# Fitting a helical minibinder to a WXG100 protein

Our target was a WXG100 family protein, one of the small helical proteins exported by bacterial type VII secretion systems. Its site was a long, mostly helical surface, with leucines, isoleucines and aromatic rings set among polar and charged side chains.

Target sequence: MADTGQRRADHAKGLGGVSSLESARNSVEKIQDNVAQIAARSGVGGDEGQALLKLFRSWTGESQKVVVQISKMINALQENVDSANRLAQENRDLTEVLNSKTSQGVFEALR

We began with this 89-residue, three-helix minibinder: DFEELSERFTEKEKELLLKAADQIEDFSPEAAERSRILAEIMEEPNRSIFKRVKDRADAGSEVFKKIAKELEEVLKEQIEEFDELLEAN

In silico complex, binder last:
Amino acid sequence: MADTGQRRADHAKGLGGVSSLESARNSVEKIQDNVAQIAARSGVGGDEGQALLKLFRSWTGESQKVVVQISKMINALQENVDSANRLAQENRDLTEVLNSKTSQGVFEALR
Amino acid sequence: DFEELSERFTEKEKELLLKAADQIEDFSPEAAERSRILAEIMEEPNRSIFKRVKDRADAGSEVFKKIAKELEEVLKEQIEEFDELLEAN
């Protein structure tokens, strides 16, 4: 049946999608690592040092949630229907928060 | 120039996540939807930190001027990597 051939081609495209997700995750992690190294070697103390640490810690916290979500998607692509159902429920919850038109709320909802 | 690089980086990151969504749509519509959500929300965290780095550098902080310059190099490298990935596929 033509559907069987299409499912094989779609599976190959899914593996390419995993590679794209892995590349996105690696890029976010590389930025996190470079930001941490820059903060560490700057040697800034006092109020400016605290401002720097807060800034980078906040950004790293949000970007780490993205890393975790990408890992969940990779796992779902490699696992059964139960993982897909969990993503669907989480997506409905995130979409409701996104409809409030604030990305801050979406980041807080990511687990 | 820092602002331009930060905007291009964020745009390329978004494009990669949208591409991933298109590639996985038929196997996991749920993961594709999640990837599109992530593509949309990445802009605010990036905009926030890059703007704050630039604002403090413009206010005269030598530490933040150095940070901005070092981030430019990292951003350039990541943009090139994204361009290769997006063009190869």

Every structure and outcome here was computed rather than measured, with each effect judged by comparing predicted interfaces. Each mutant was made from the best design so far, which we'll call the incumbent.

## 1. R34→N

R34→N, in the binder's second helix, was predicted to be neutral, so the starting design remained the incumbent. Arginine had formed a salt bridge with target E90 and a hydrogen bond with Q69. The shorter, uncharged asparagine lost both, but still lay against target M73 and L94 and hydrogen-bonded to N91 and the L87 backbone. Those surviving contacts may have been enough.

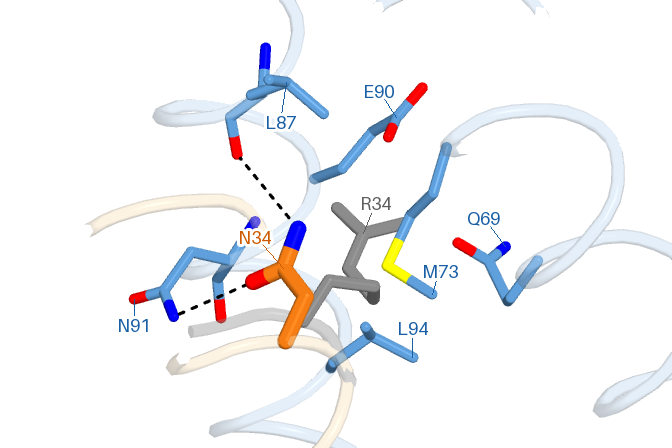
R34→N, with the old side chain in gray, the new in orange, and target Q69, M73, L87, E90, N91 and L94 in blue. The close-ups each come from a single predicted structure, whose polar contacts are dashed; the discussion ignores those that don't recur across predictions.

## 2. L75→Y

With L75→Y in the third helix, predicted affinity hardly moved, and leucine stayed. It had made no consistent target contact, whereas the larger tyrosine reached target I31. Contacts shifted elsewhere too, with binder L38 leaving target V66, and such losses perhaps offset the gain.

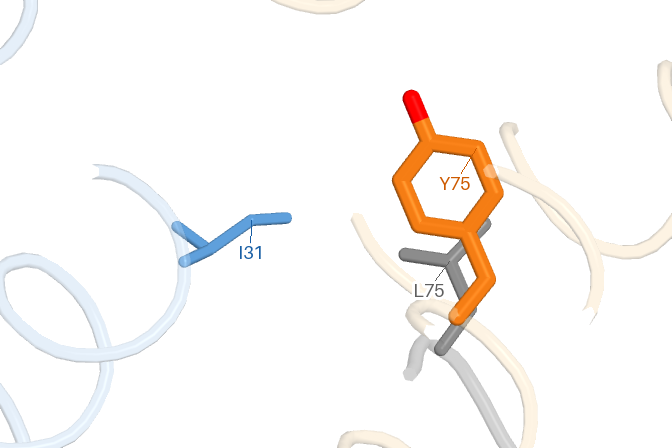
L75→Y beside target I31.

## 3. I49→F

Predicted affinity increased with I49→F in the second helix, and this mutant became the incumbent. Isoleucine had rested against target L55, F56 and W59, while phenylalanine contacted L55 and W59. No new partner explained the gain, though a broad aromatic ring plausibly fitted this hydrophobic patch better than a branched side chain.

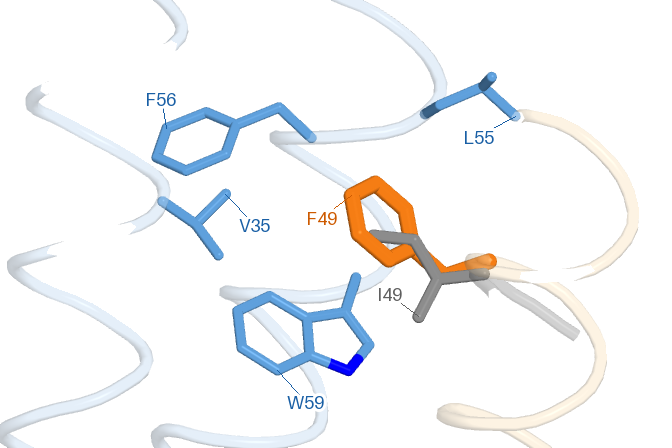
I49→F with target V35, L55, F56 and W59.

## 4. P45→I

P45→I, a turn earlier in that helix, was predicted to be beneficial and was carried forward with F49. Proline had touched target E62 and F107; isoleucine kept E62 and exchanged F107 for W59. It may have helped cover that tryptophan, while supplying the backbone amide hydrogen that proline lacks. The binder's first helix also gained contacts, so the benefit need not have been purely local.

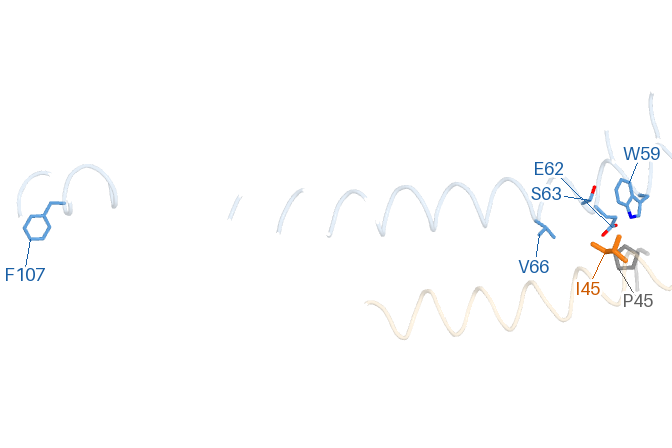
P45→I among target W59, E62, S63, V66 and F107.

## 5. E13→Q

In the first helix, E13→Q left predicted affinity about the same and was not kept. Glutamate had only grazed target S27 and V28, and glutamine formed a hydrogen bond to S27. Such a bond competes with bonds to water, which could explain the small return.

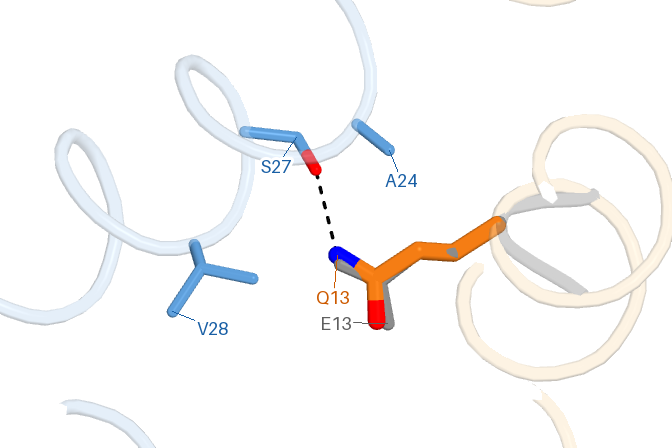
E13→Q near target A24, S27 and V28, with the old binder laid onto the new pose.

## 6. V74→A

The model found the third-helix mutant V74→A about as likely to bind as the incumbent, which kept its place. Both valine and alanine contacted target N34, suggesting that valine's two extra methyl groups contributed little against this polar neighbour.

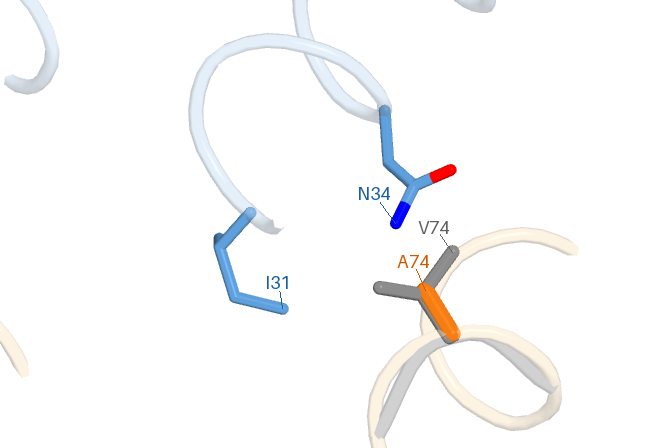
V74→A near target I31 and N34, with the old binder superimposed on the new pose.

## 7. L16→P

L16→P gave higher predicted affinity and joined I45 and F49 in the incumbent. From the first helix, leucine had contacted target S20, S23 and A24, and proline kept the latter two. Elsewhere, binder L17 reached target I70, and binder Q78 traded its hydrogen bond with target S27 for bonds to the backbone of S27 and I31.

Proline usually strains a helix. Here its compact ring, or a local bend, may have let the binder settle differently against the target.

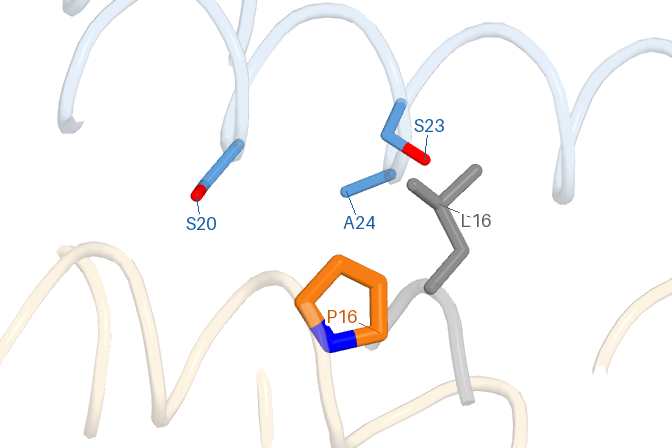
L16→P facing target S20, S23 and A24.

## 8. R56→W

The prediction for R56→W, in the second helix, was neutral, and arginine was retained. It had only brushed target E48 and A51, while tryptophan lay against both. A charged side chain and a small alanine probably offered little hydrophobic surface for so large a ring.

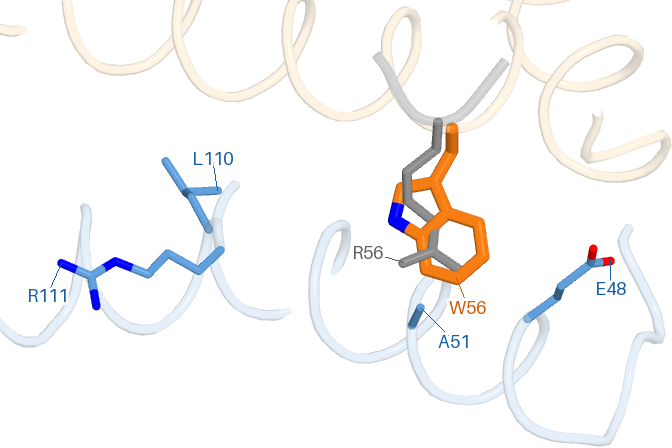
R56→W with target E48, A51, L110 and R111.

## 9. E30→D

E30→D, early in the second helix, made no appreciable difference to predicted affinity and was set aside. Aspartate preserved the charge, the contact with target A88 and the backbone hydrogen bond to target N91, and added target L87. We would expect a bond made by the backbone to tolerate a shorter side chain.

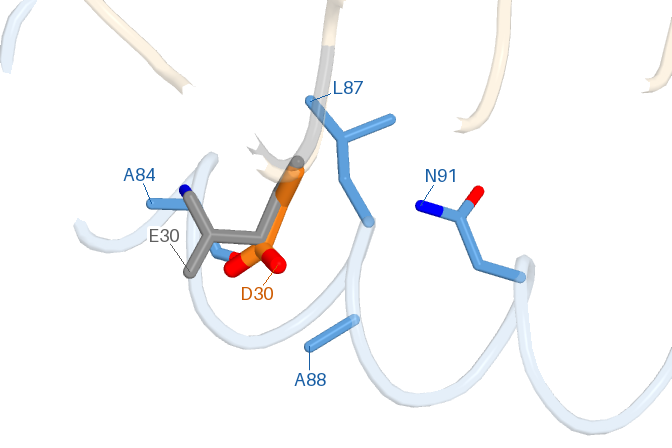
E30→D beside target A84, L87, A88 and N91.

## 10. F82→L

Late in the third helix, F82→L was predicted to be neutral, leaving the incumbent in place. Both side chains merely skimmed target S27, so the ring apparently had little to lose. Binder Q78 also lost its bonds to the target backbone, which cautioned against crediting those alone for the earlier gain from L16→P.

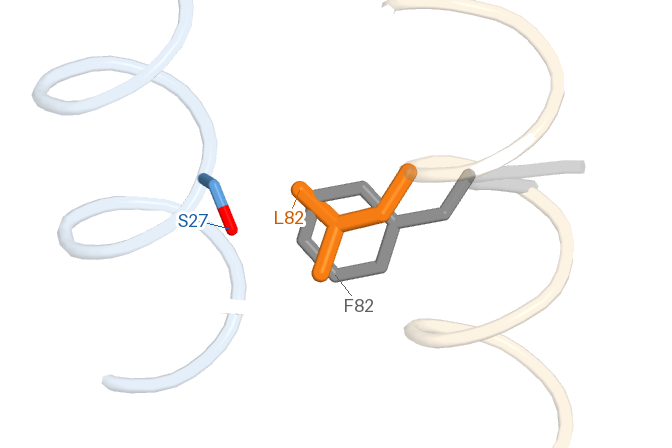
F82→L near target S27.

## 11. F27→H

Predicted affinity held steady with F27→H at the end of the first helix, and phenylalanine stayed. Its contact with target V81 disappeared, and the more polar histidine made only glancing contact with target L77 and N80. This hydrophobic contact therefore seemed dispensable.

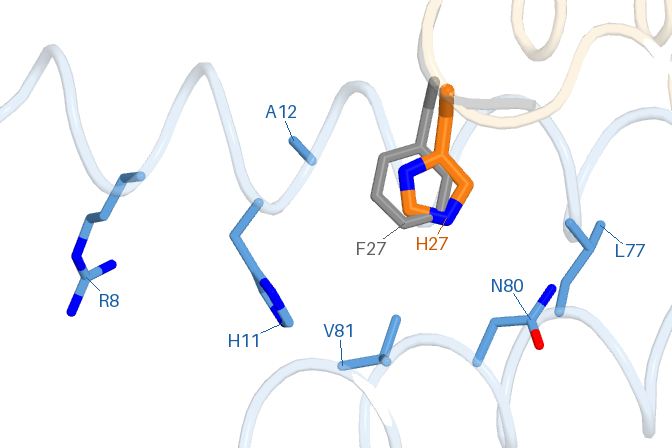
F27→H with target H11, L77, N80 and V81 among the residues drawn.

## 12. S61→N

S61→N, in the loop between the second and third helices, was neutral by the model and was not adopted. Serine had hydrogen-bonded to target E48, whereas asparagine scarcely met it. Water may have replaced the lost partner at little cost.

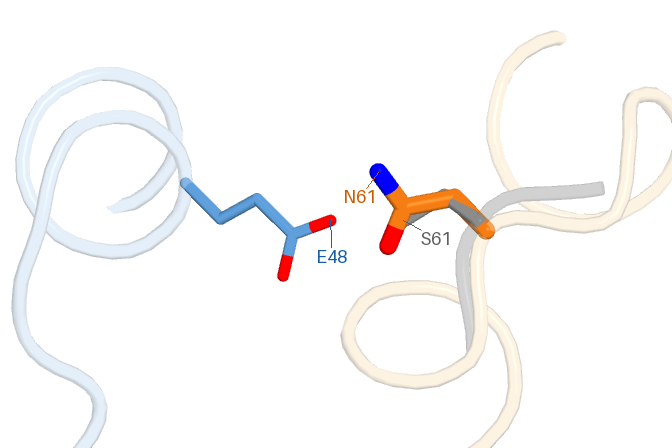
S61→N beside target E48.

## 13. A31→I

A31→I in the second helix left the design about equally likely to bind, by the model, so alanine remained. It had hardly reached target M73, L77 and L87, while isoleucine sat against M73, A76 and L77. The chemistry suited this nonpolar patch, and the contacts did not explain the absence of a gain.

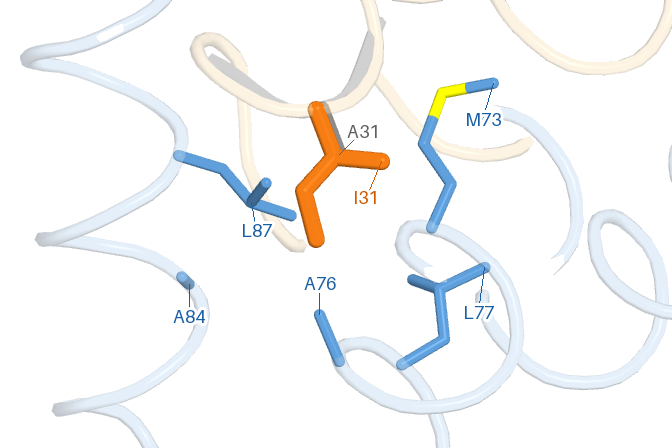
A31→I among target M73, A76, L77, A84 and L87.

## 14. E13→I

Back in the first helix, E13→I was predicted to be neutral and was dropped. Glutamate by now contacted target V28, and isoleucine covered both S27 and V28. Charged, polar and hydrophobic residues had all fared alike here, suggesting a permissive position.

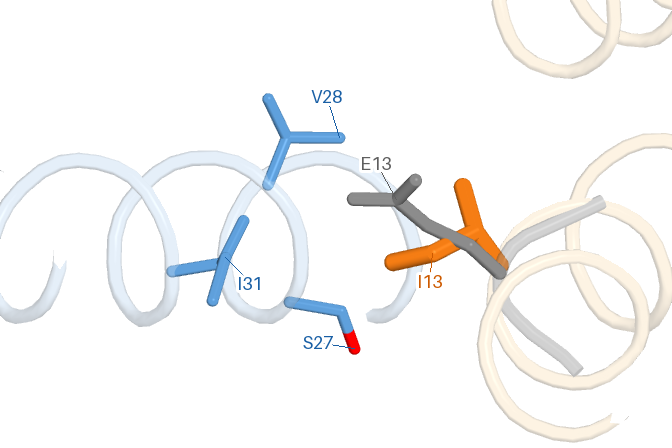
E13→I facing target S27, V28 and I31.

## 15. E81→D

The third-helix mutation E81→D left predicted affinity essentially unchanged, and the incumbent stood. Both acids formed a salt bridge with target K30, whose flexible side chain presumably accommodated aspartate's shorter reach.

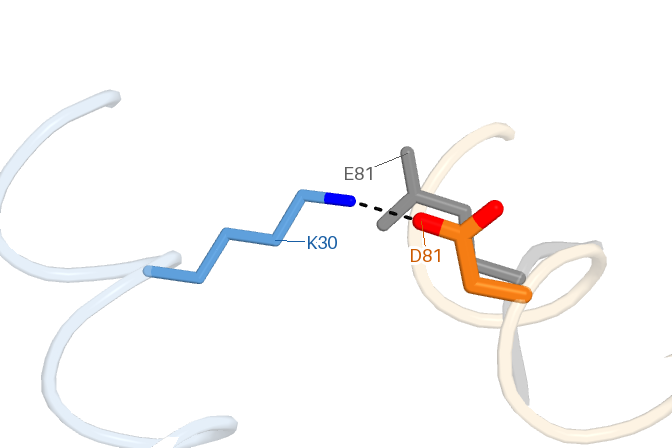
E81→D opposite target K30.

## 16. R52→K

For R52→K in the second helix, predicted affinity was similar, and arginine stayed. Each residue leaned on target L55. Both carry their positive charge on a hydrocarbon stalk, which was probably what the leucine touched.

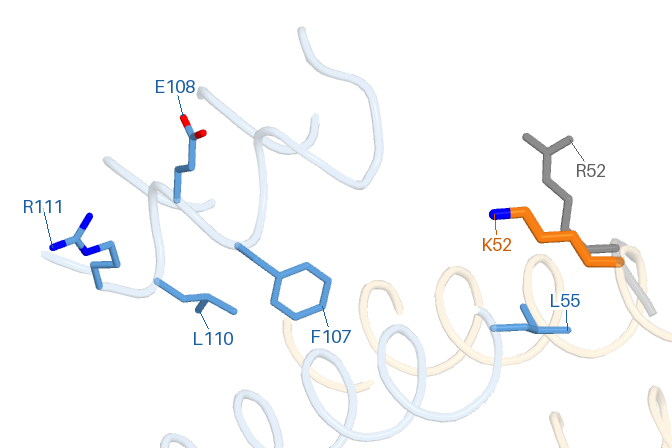
R52→K with target L55, F107, E108, L110 and R111.

## 17. V74→L

V74→L, in the third helix, was predicted to be neutral and was not carried forward. Leucine kept valine's contact with target N34 and added I31 and I38. However, binder I67 left target I38, and binder Q78 lost its bonds to the target backbone. With alanine also neutral, size seemed to matter little over this range.

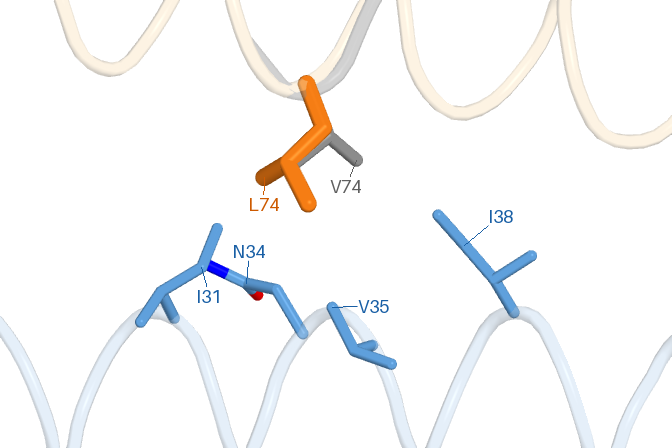
V74→L among target I31, N34, V35 and I38.

## The best design and what the target favored

The overall best combined L16→P, P45→I and I49→F, and its predicted affinity was far higher than that of the start, with a confidently modelled interface.

Final sequence: DFEELSERFTEKEKEPLLKAADQIEDFSPEAAERSRILAEIMEEINRSFFKRVKDRADAGSEVFKKIAKELEEVLKEQIEEFDELLEAN

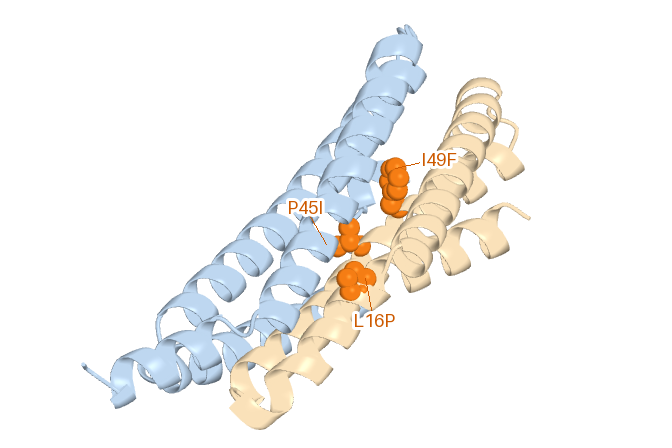
The final complex, with the target in pale blue, the binder in pale orange, and the changed side chains P16, I45 and F49 as orange spheres.

So what did this target want? The predictions favored hydrophobic side chains in the binder's second helix: an aromatic F49 against target L55, F56 and W59, and an aliphatic I45, whose steady partner in the final complex was target E62. In the first helix they preferred compact proline to leucine at position 16, opposite target S23 and A24.

Other nonpolar contacts ran along the interface, with binder L17 on target A24 and I70, binder F64 and I67 on target L52, and binder L71 on target I38. Binder N46 hydrogen-bonded to target W59, and binder E70 paired with target R41. These binder positions were never varied, so their requirements remained untested.

No mutation was predicted to be clearly deleterious, and the residues to avoid were simply the displaced ones: leucine at binder position 16, proline at 45 and isoleucine at 49. Extra bulk at 31, 56, 74 or 75 brought no clear benefit, nor did the exchanges among polar residues. The predictions favored a good fit at the target's aromatic patch and along its helix around A24 over merely adding contacts.